Q: What surface does this minibinder cover on its target, a putative cytidine deaminase from Trypanosoma brucei?

Target sequence: MQCSSLKTGCLKLLSQLPEGLQQAGRTAVSAHQRSYCPYSNFAVGAALLHDDGKVTSGCNYETCVYKGTCAEACAIVKANMDGYRTAQAVAIYGRSVLPTAAAAAADATVPPCGFCRQLLAEVADLSGNMNDFLVVLVTFDQEHARLFRLSELLPQPFGPSSIGMDVAALATGEHSRCPGTF

Starting binder: GKSYSRKELEKYAQMAKNFLFALMDRNAGYDDEDFKRNYDAAKRQYDIIDEALQKKDYKALYEIVDAWMN

Here is the predicted structure of the unmutated complex.
Amino acid sequence: MQCSSLKTGCLKLLSQLPEGLQQAGRTAVSAHQRSYCPYSNFAVGAALLHDDGKVTSGCNYETCVYKGTCAEACAIVKANMDGYRTAQAVAIYGRSVLPTAAAAAADATVPPCGFCRQLLAEVADLSGNMNDFLVVLVTFDQEHARLFRLSELLPQPFGPSSIGMDVAALATGEHSRCPGTF
Amino acid sequence: GKSYSRKELEKYAQMAKNFLFALMDRNAGYDDEDFKRNYDAAKRQYDIIDEALQKKDYKALYEIVDAWMN
């Protein structure tokens, strides 16, 4: 499946997406159920689709003094722990923990916050796919998704390649220090 | 609906309000008509719930909570 060939900007049936993106969407939905969100009552799940077809996931973890760590950030950390620093796409799903979401449209989506957009830009830069990295926003009804390229959501991304780092080396599991920390 | 104590009405209404704020935060700041629509819809409900809580309008709070819990 080639993420670079998908059209973006419109609502699509989740079941009609390429298999890997369907799996990422369903995994994000599953992950939201494990959310720790007692302060916002907003349960969010995220899933990264890797080049080998494997999917890693995370859910939000809140604190009583601010919103805590977003699901996207948690998925990135989990992926790194599992040996993945690159990805083709991220899927995101969120809903209220209350029985109904009476105020929200069935096709409402949960885009990444500004901090998580920058974390995703790091992953996309390491992946060499900054212009093609997909963000799959699963709708509240879980039947559809809106697709965006990350570059549509963060037009001037900043990443390791912006400061001259060898992203291929960073992505392959070799540890290197930030140039300013040697 | 169900019978709710005043304390339960305030609790569940506050839970809905907190969710709507978080949803607004996620949809804020984009130049996209769907994100703007979602933000505006969430804000309208947020303002209604916030006013009912501020005024301790338990008739309004019951209708709100019933809709979210039903």
């Amino acid at each position: 499946m080639q993420c670079s060939s998908l059209k973006t900007g419109c609502l699509k049936l989740l079941s009609q997406l390429p298999e890997g993106l369907q799996q990422a969407g369903r995994t994000a939905v599953s992950a939201h159920q494990r959310s720790y969100c007692p302060y916002s009552n907003f349960a969010v799940g995220a899933a990264l689709l890797h080049d080998d077809g494997k999917v890693t996931s995370g859910c939000n973890y809140e604190t009583c003094v601010y919103k805590g760590t977003c699901a996207e950030a948690c998925a990135i950390v989990k992926a790194n722990m599992d040996g993945y620093r690159t990805a083709q796409a991220v899927a995101i799903y969120g809903r209220s923990v209350l029985p109904t979401a009476a105020a929200a449209a069935a096709d409402a989506t949960v885009p990444p916050c500004g901090f998580c957009r920058q974390l995703l830009a790091e992953v996309a830069d390491l992946s060499g796919n900054m212009n093609d990295f997909l963000v799959v926003l699963v709708t509240f009804d879980q039947e559809h998704a809106r697709l965006f390229r990350l570059s549509e959501l963060l037009p001037q991304p900043f990443g390791p390649s912006s400061i001259g780092m060898d992203v291929a080396a960073l992505a392959t599991g070799e540890h290197s220090r930030c140039p300013g920390t040697f | 609906g169900k019978s709710y104590s005043r304390k339960e009405l305030e609790k569940y209404a506050q839970m809905a309000k907190n969710f709507l704020f978080a949803l607004m935060d996620r949809n804020a700041g984009y130049d996209d008509e769907d994100f703007k629509r979602n933000y505006d819809a969430a804000k309208r409900q947020y303002d209604i719930i916030d006013e009912a809580l501020q005024k301790k309008d338990y008739k309004a709070l019951y209708e709100i909570v019933d809709a979210w819990m039903n």

A: It covers mostly loops, the target's Tyr39 to Asn41 and a long stretch from Val97 to Cys113, along with strand residues such as Phe42 and Phe140 and helix residues such as Glu72 and Arg117. All structures and binding outcomes here are computed by a model, and none is measured experimentally.

Q: The binder's Ala22, in helix 1, rests against the target's Phe42. What does A22L do?

A: The variant underperforms in silico. Leu22 reaches the target's Ser40 as well as Phe42, but the binder's Phe19 loses its backbone hydrogen bond to Ser40. The branched side chain may nudge the helix out of position.

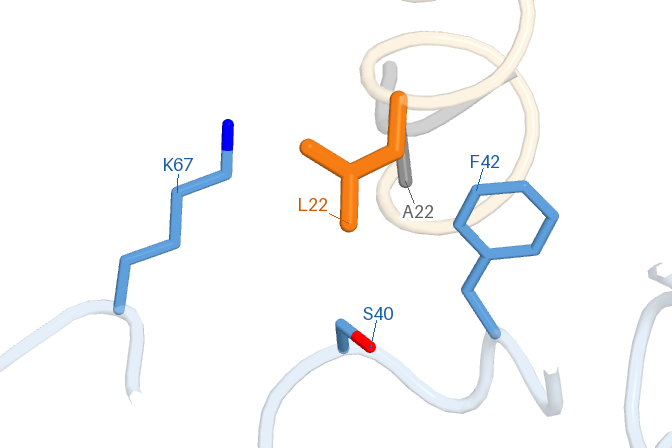
A22L is shown with the target's Ser40, Phe42 and Lys67, with the old side chain in gray, the new one in orange and target residues in blue. Each close-up shows one of several predicted models, with close polar atoms joined by dashes; the text goes by what most predictions agree on, which may be fewer bonds.

Q: What about A22M with Q45M, where the binder's Gln45 in helix 2 touches the target's Ala103?

A: Predicted affinity falls sharply. The model cannot place this binder reliably, so no contacts explain the loss, and neither mutation can be singled out.

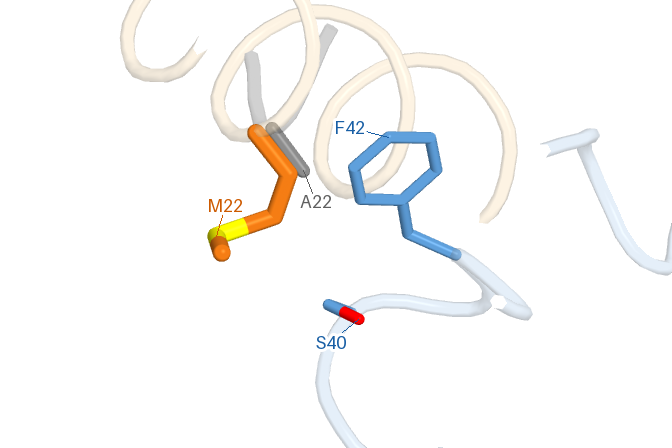
A22M is shown beside the target's Ser40 and Phe42.

Q: The binder's Phe19 lies against the target's Phe42, Arg95, Ser96 and Phe140. Its loop residue Tyr30 meets the target's Pro111, Arg117 and Leu153, hydrogen bonding to Arg117 and the Pro112 backbone. How does F19I with Y30I fare?

A: It is strongly disfavored by the calculation, and its placement is uncertain. Isoleucine may be a poor substitute for a flat ring at one or both sites.

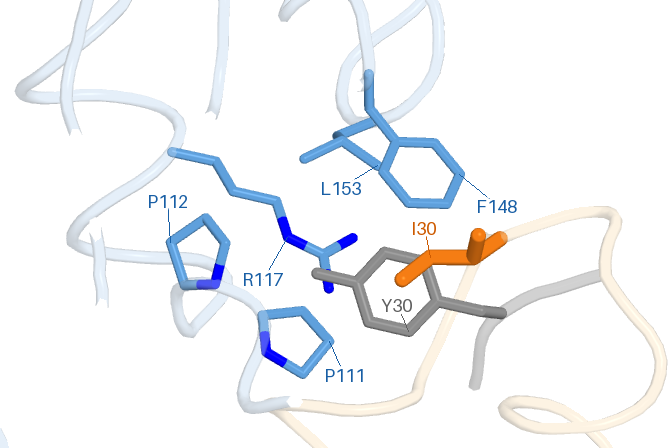
Y30I is shown with the target's Pro111, Pro112, Arg117, Phe148 and Leu153.

Q: Y30F with F35W keeps rings at both positions. The binder's Phe35, in helix 2, sits against the target's Pro111, Leu137 and Phe148. What happens?

A: This pair is far inferior by the score, again without a dependable complex. The missing hydroxyl or the bulkier tryptophan could be responsible.

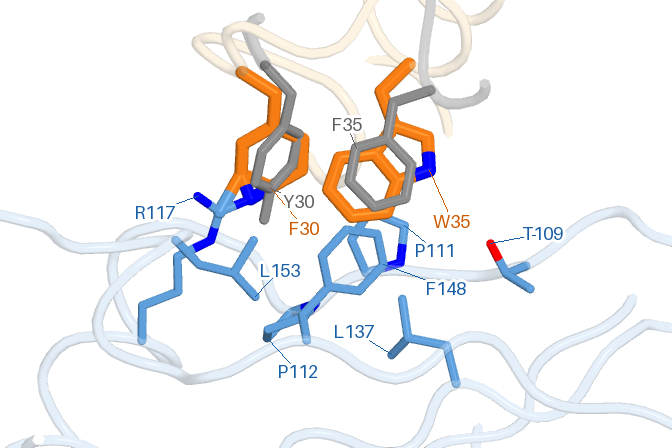
F35W and Y30F are shown with target residues including Pro111, Arg117, Leu137 and Phe148.

Q: The binder's Asp25, in helix 1, forms a salt bridge with the target's Lys67. What comes of D25Q?

A: Predicted affinity is about level. Gln25 keeps no lasting contact with the target, which suggests the salt bridge contributes little. The starting binder remains the working design.

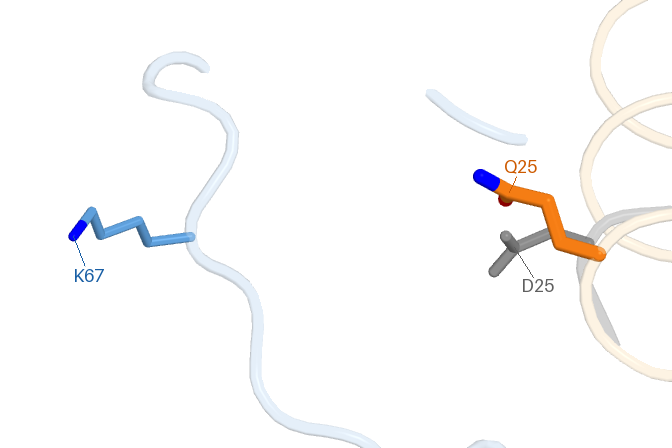
D25Q is shown near the target's Lys67.

Q: And N38D, where the binder's Asn38 in helix 2 touches the target's Ala108?

A: The calculation favors it, and it becomes the working design. Asp38 keeps the Ala108 contact and adds a hydrogen bond to the backbone of the target's Thr109. A carboxylate accepts hydrogen bonds well, so it may help steady this loop.

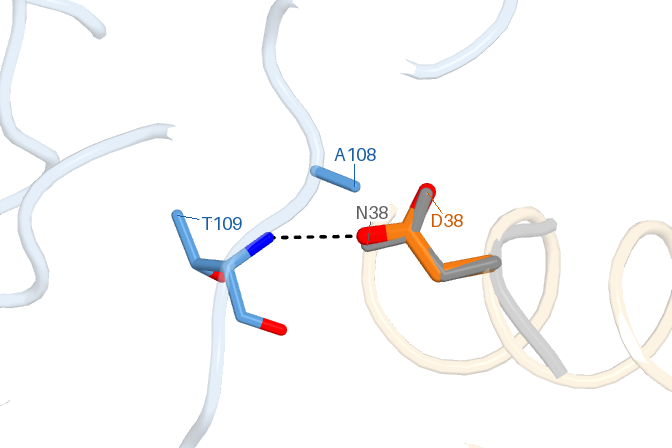
N38D is shown with the target's Ala108 and Thr109.

Q: The binder's Leu23, in helix 1, leans on the target's Phe140. What is the effect of L23W?

A: Predicted affinity falls steeply. Trp23 meets the target's Phe42 and Ala108 instead of Phe140. The binder's Asp38 loses both Ala108 and Thr109, and its Phe19 loses Arg95. In this setting the large ring seems to displace neighboring contacts.

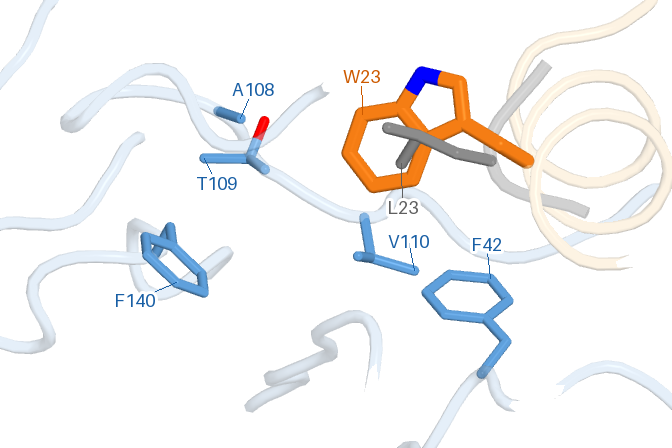
L23W is shown with the target's Phe42, Ala108, Thr109, Val110 and Phe140.

Q: What does F19L do alone, at the binder position that spans the target's Phe42, Arg95, Ser96 and Phe140?

A: It underperforms in silico by a wide margin. Leu19 touches the target's Phe42, Ser96 and Leu98, but gives up Arg95, Phe140 and the backbone hydrogen bond to Ser40. The binder's Met15 also loses Asn41 and Leu98, while other helix 1 residues find new partners. The ring probably sets how this helix sits.

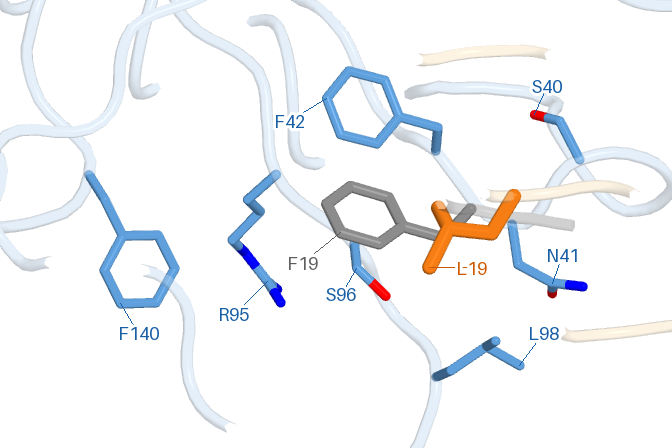
F19L is shown with target residues including Ser40, Phe42, Arg95, Ser96, Leu98 and Phe140.

Q: The binder's Asp34, in helix 2, makes a salt bridge with the target's Arg146. How does D34N compare?

A: It ties, roughly, by the score and is not kept. Asn34 still lies against Arg146 without the salt bridge, and the binder's Arg37 now sits near that same positive charge. The ion pair appears dispensable.

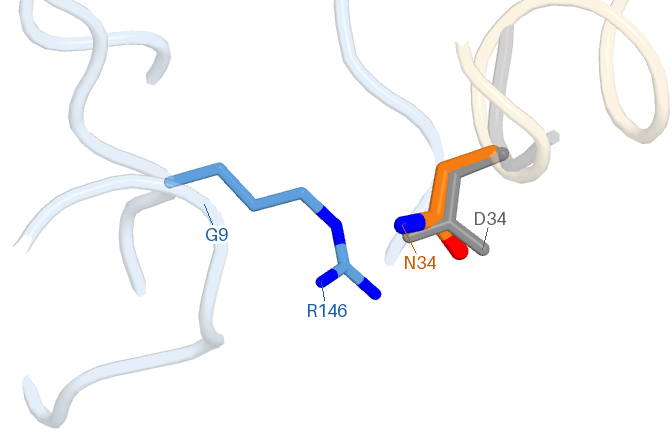
D34N is shown with the target's Gly9 and Arg146.

Q: In the working design, the binder's Asp25 has no persistent target contact. What about D25E?

A: The calculation shows no real preference, so Asp25 stays. The longer glutamate finds no steady partner either.

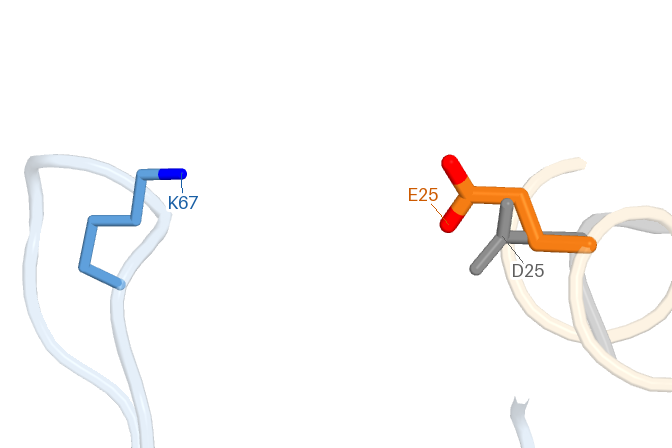
D25E is shown near the target's Lys67.

Q: What if L23E replaces the binder's leucine beside the target's Phe140?

A: The variant is heavily disfavored by the calculation. No trustworthy arrangement emerges, but burying a charge among nonpolar side chains is a plausible cost.

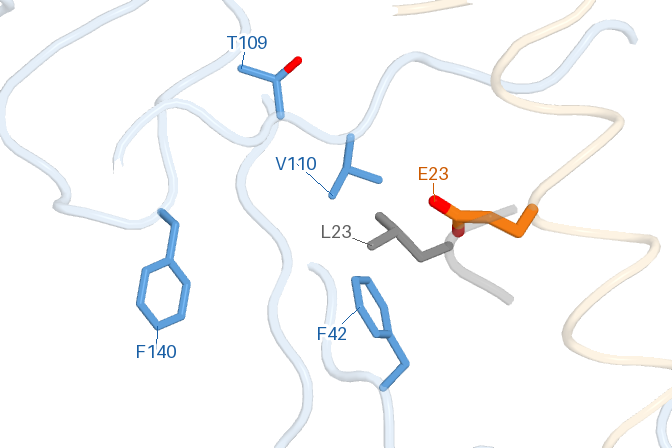
L23E is shown with the target's Phe42, Thr109, Val110 and Phe140.

Q: And A22E, at the binder's alanine facing the target's Phe42?

A: Predicted affinity hardly moves, and Ala22 stays. Glu22 touches the target's Ser40 and Phe42, as leucine does, but the binder's Phe19 keeps its backbone hydrogen bond. Shape may therefore matter more than length here.

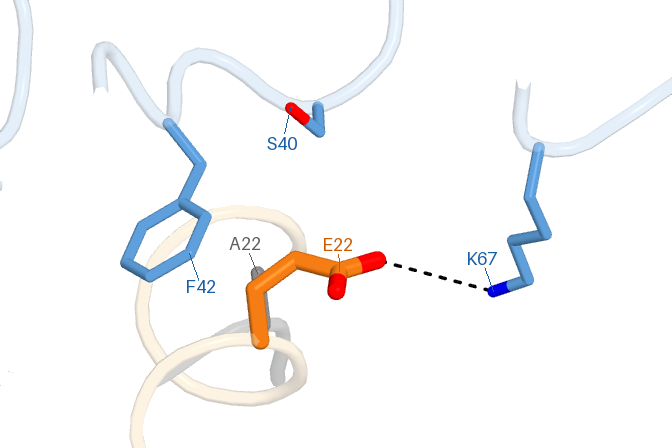
A22E is shown with the target's Ser40, Phe42 and Lys67.

Q: The binder's Asn27, in helix 1, now touches only the target's Pro111, and its Asp34 still pairs with Arg146. What does N27L with D34N give?

A: It outperforms the working design in silico and takes its place. Leu27 lies against Pro111 and Asn34 against Arg146, although the binder's Asp38 loses its hydrogen bond to Thr109. Since D34N alone changes little, the gain probably involves leucine, a better match for the nonpolar proline ring. The two mutations could also be cooperating.

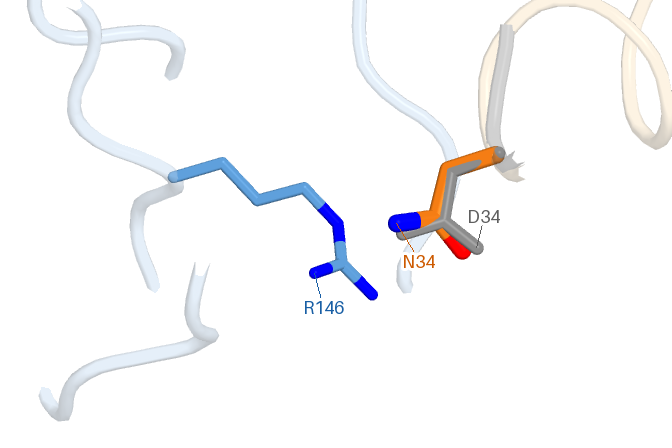
D34N is shown beside the target's Arg146.

Q: With those in place, the binder's Leu23 still contacts the target's Phe140. How does L23W do here?

A: Predicted affinity rises, and this becomes the working design. Trp23 keeps Phe140, adds the target's Phe42, Ala104 and Ala108, and hydrogen bonds to the Thr109 backbone. Elsewhere, the binder's Trp68 gains Thr100 and its Gln45 loses Ala103.

The same mutation is strongly disfavored without N27L and D34N, so context matters. Position 27 is one helical turn away, and leucine there may let the ring settle differently. The binder's Asp38 also no longer has a Thr109 bond to lose.

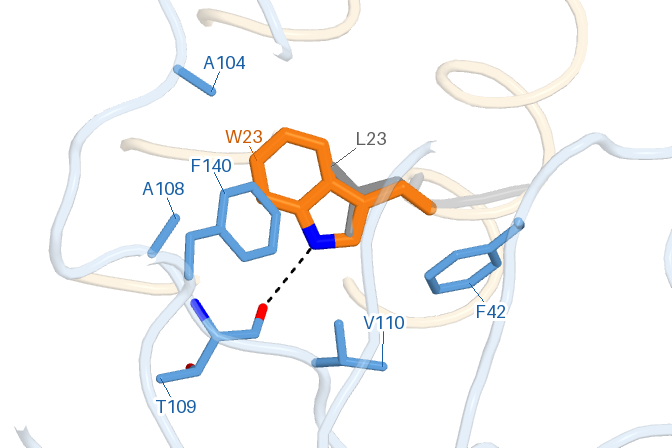
L23W is shown with the target's Phe42, Ala104, Ala108, Thr109, Val110 and Phe140.

Q: What about F35L, given that the binder's Phe35 covers the target's Pro111, Leu137 and Phe148?

A: The two perform about equally in silico, and Phe35 is retained. Leu35 keeps Pro111 and Phe148 but misses Leu137, while the binder's Asp38 regains its hydrogen bond to Thr109. A smaller hydrophobic side chain seems sufficient.

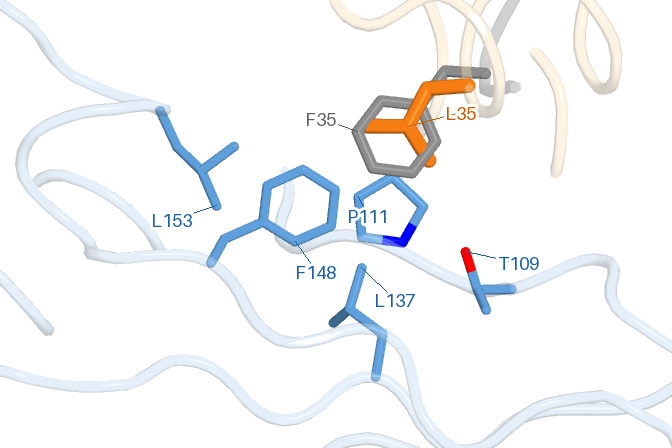
F35L is shown with the target's Thr109, Pro111, Leu137, Phe148 and Leu153.

Q: The binder's Tyr30 still engages the target's Pro111, Pro112, Arg117 and Leu153, and its terminal Asn70 grazes Thr100. What follows from Y30N with N70R?

A: The variant is neither superior nor inferior by the score, and is set aside. Asn30 keeps only a hydrogen bond to Arg117, while Arg70 brushes the target's Pro99 and Thr100. The binder's Asn18 and Gln45 gain hydrogen bonds to the target's Asn41 and Ala102 backbone, respectively. These may offset the lost ring, though the separate effects are unknown.

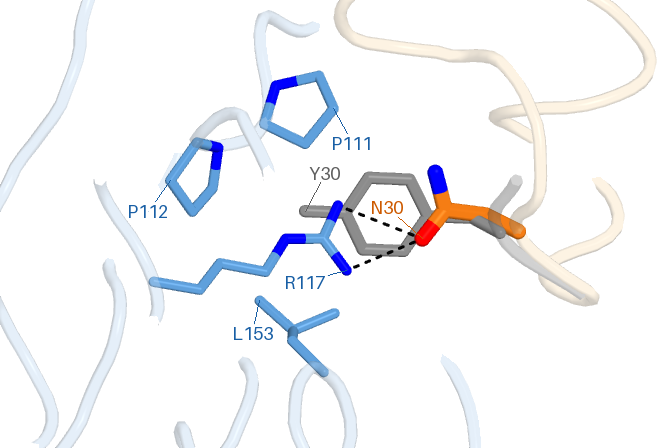
Y30N is shown with the target's Pro111, Pro112, Arg117 and Leu153.

Q: The binder's Asn18, in helix 1, touches the target's Ser40 and hydrogen bonds to the Tyr39 backbone. Its Trp68, in helix 3, lies along the target's Leu98 and Thr100 to Ala102. What do N18M and W68L do together?

A: The calculation disfavors them, so neither is kept. Met18 retains Ser40 but loses the hydrogen bond. Leu68 keeps Leu98, Ala102 and the backbone bonds to Thr100, but covers less of the loop, although the binder's Phe19 picks up Ala101. Either loss could explain the decline.

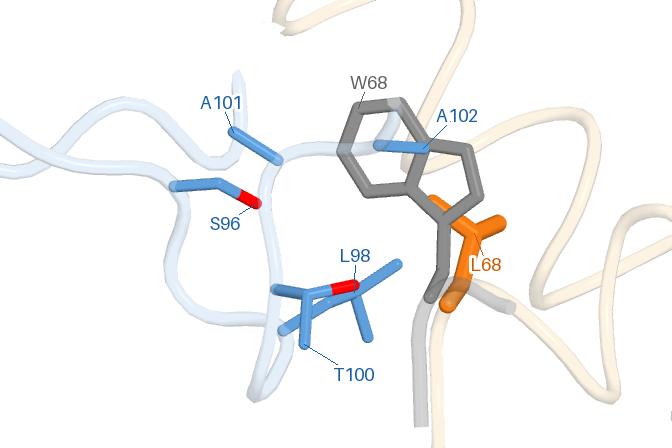
W68L is shown with the target's Ser96, Leu98, Thr100, Ala101 and Ala102.

Q: Which design comes out best overall?

A: The one carrying L23W, N27L, D34N and N38D. It is far superior to the start by the score, and its interface is modelled with confidence.

Final binder: GKSYSRKELEKYAQMAKNFLFAWMDRLAGYDDENFKRDYDAAKRQYDIIDEALQKKDYKALYEIVDAWMN

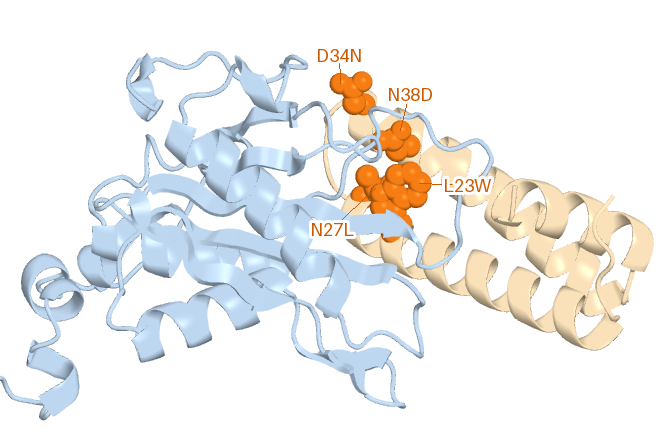
The final complex shows the target in pale blue and the binder in pale orange, with side chains that differ from the start as orange spheres.

Q: What does this target want from a binder?

A: The predictions favor nonpolar side chains around the target's Phe42, Phe140 and Pro111, supported by hydrogen bonds to loop backbones. On the binder, that means phenylalanine at 19, leucine at 27, phenylalanine or leucine at 35, and tryptophan at 23 when Leu27 and Asn34 accompany it. Aspartate is favored over asparagine at 38, though its hydrogen bond comes and goes.

The binder's Arg26, never varied, pairs with the target's Glu72 and hydrogen bonds to the Pro111 backbone. Asn18, Tyr30 and Trp68 also carry the modelled interface, but change only in paired mutations, so their individual worth is unsettled. At 30, tyrosine and asparagine can both hydrogen bond to the target's Arg117.

Negative charge at binder positions 25 and 34 appears optional. The predictions argue against leucine at 19 or 22, glutamate at 23, and judging a bulky residue without considering its neighbors.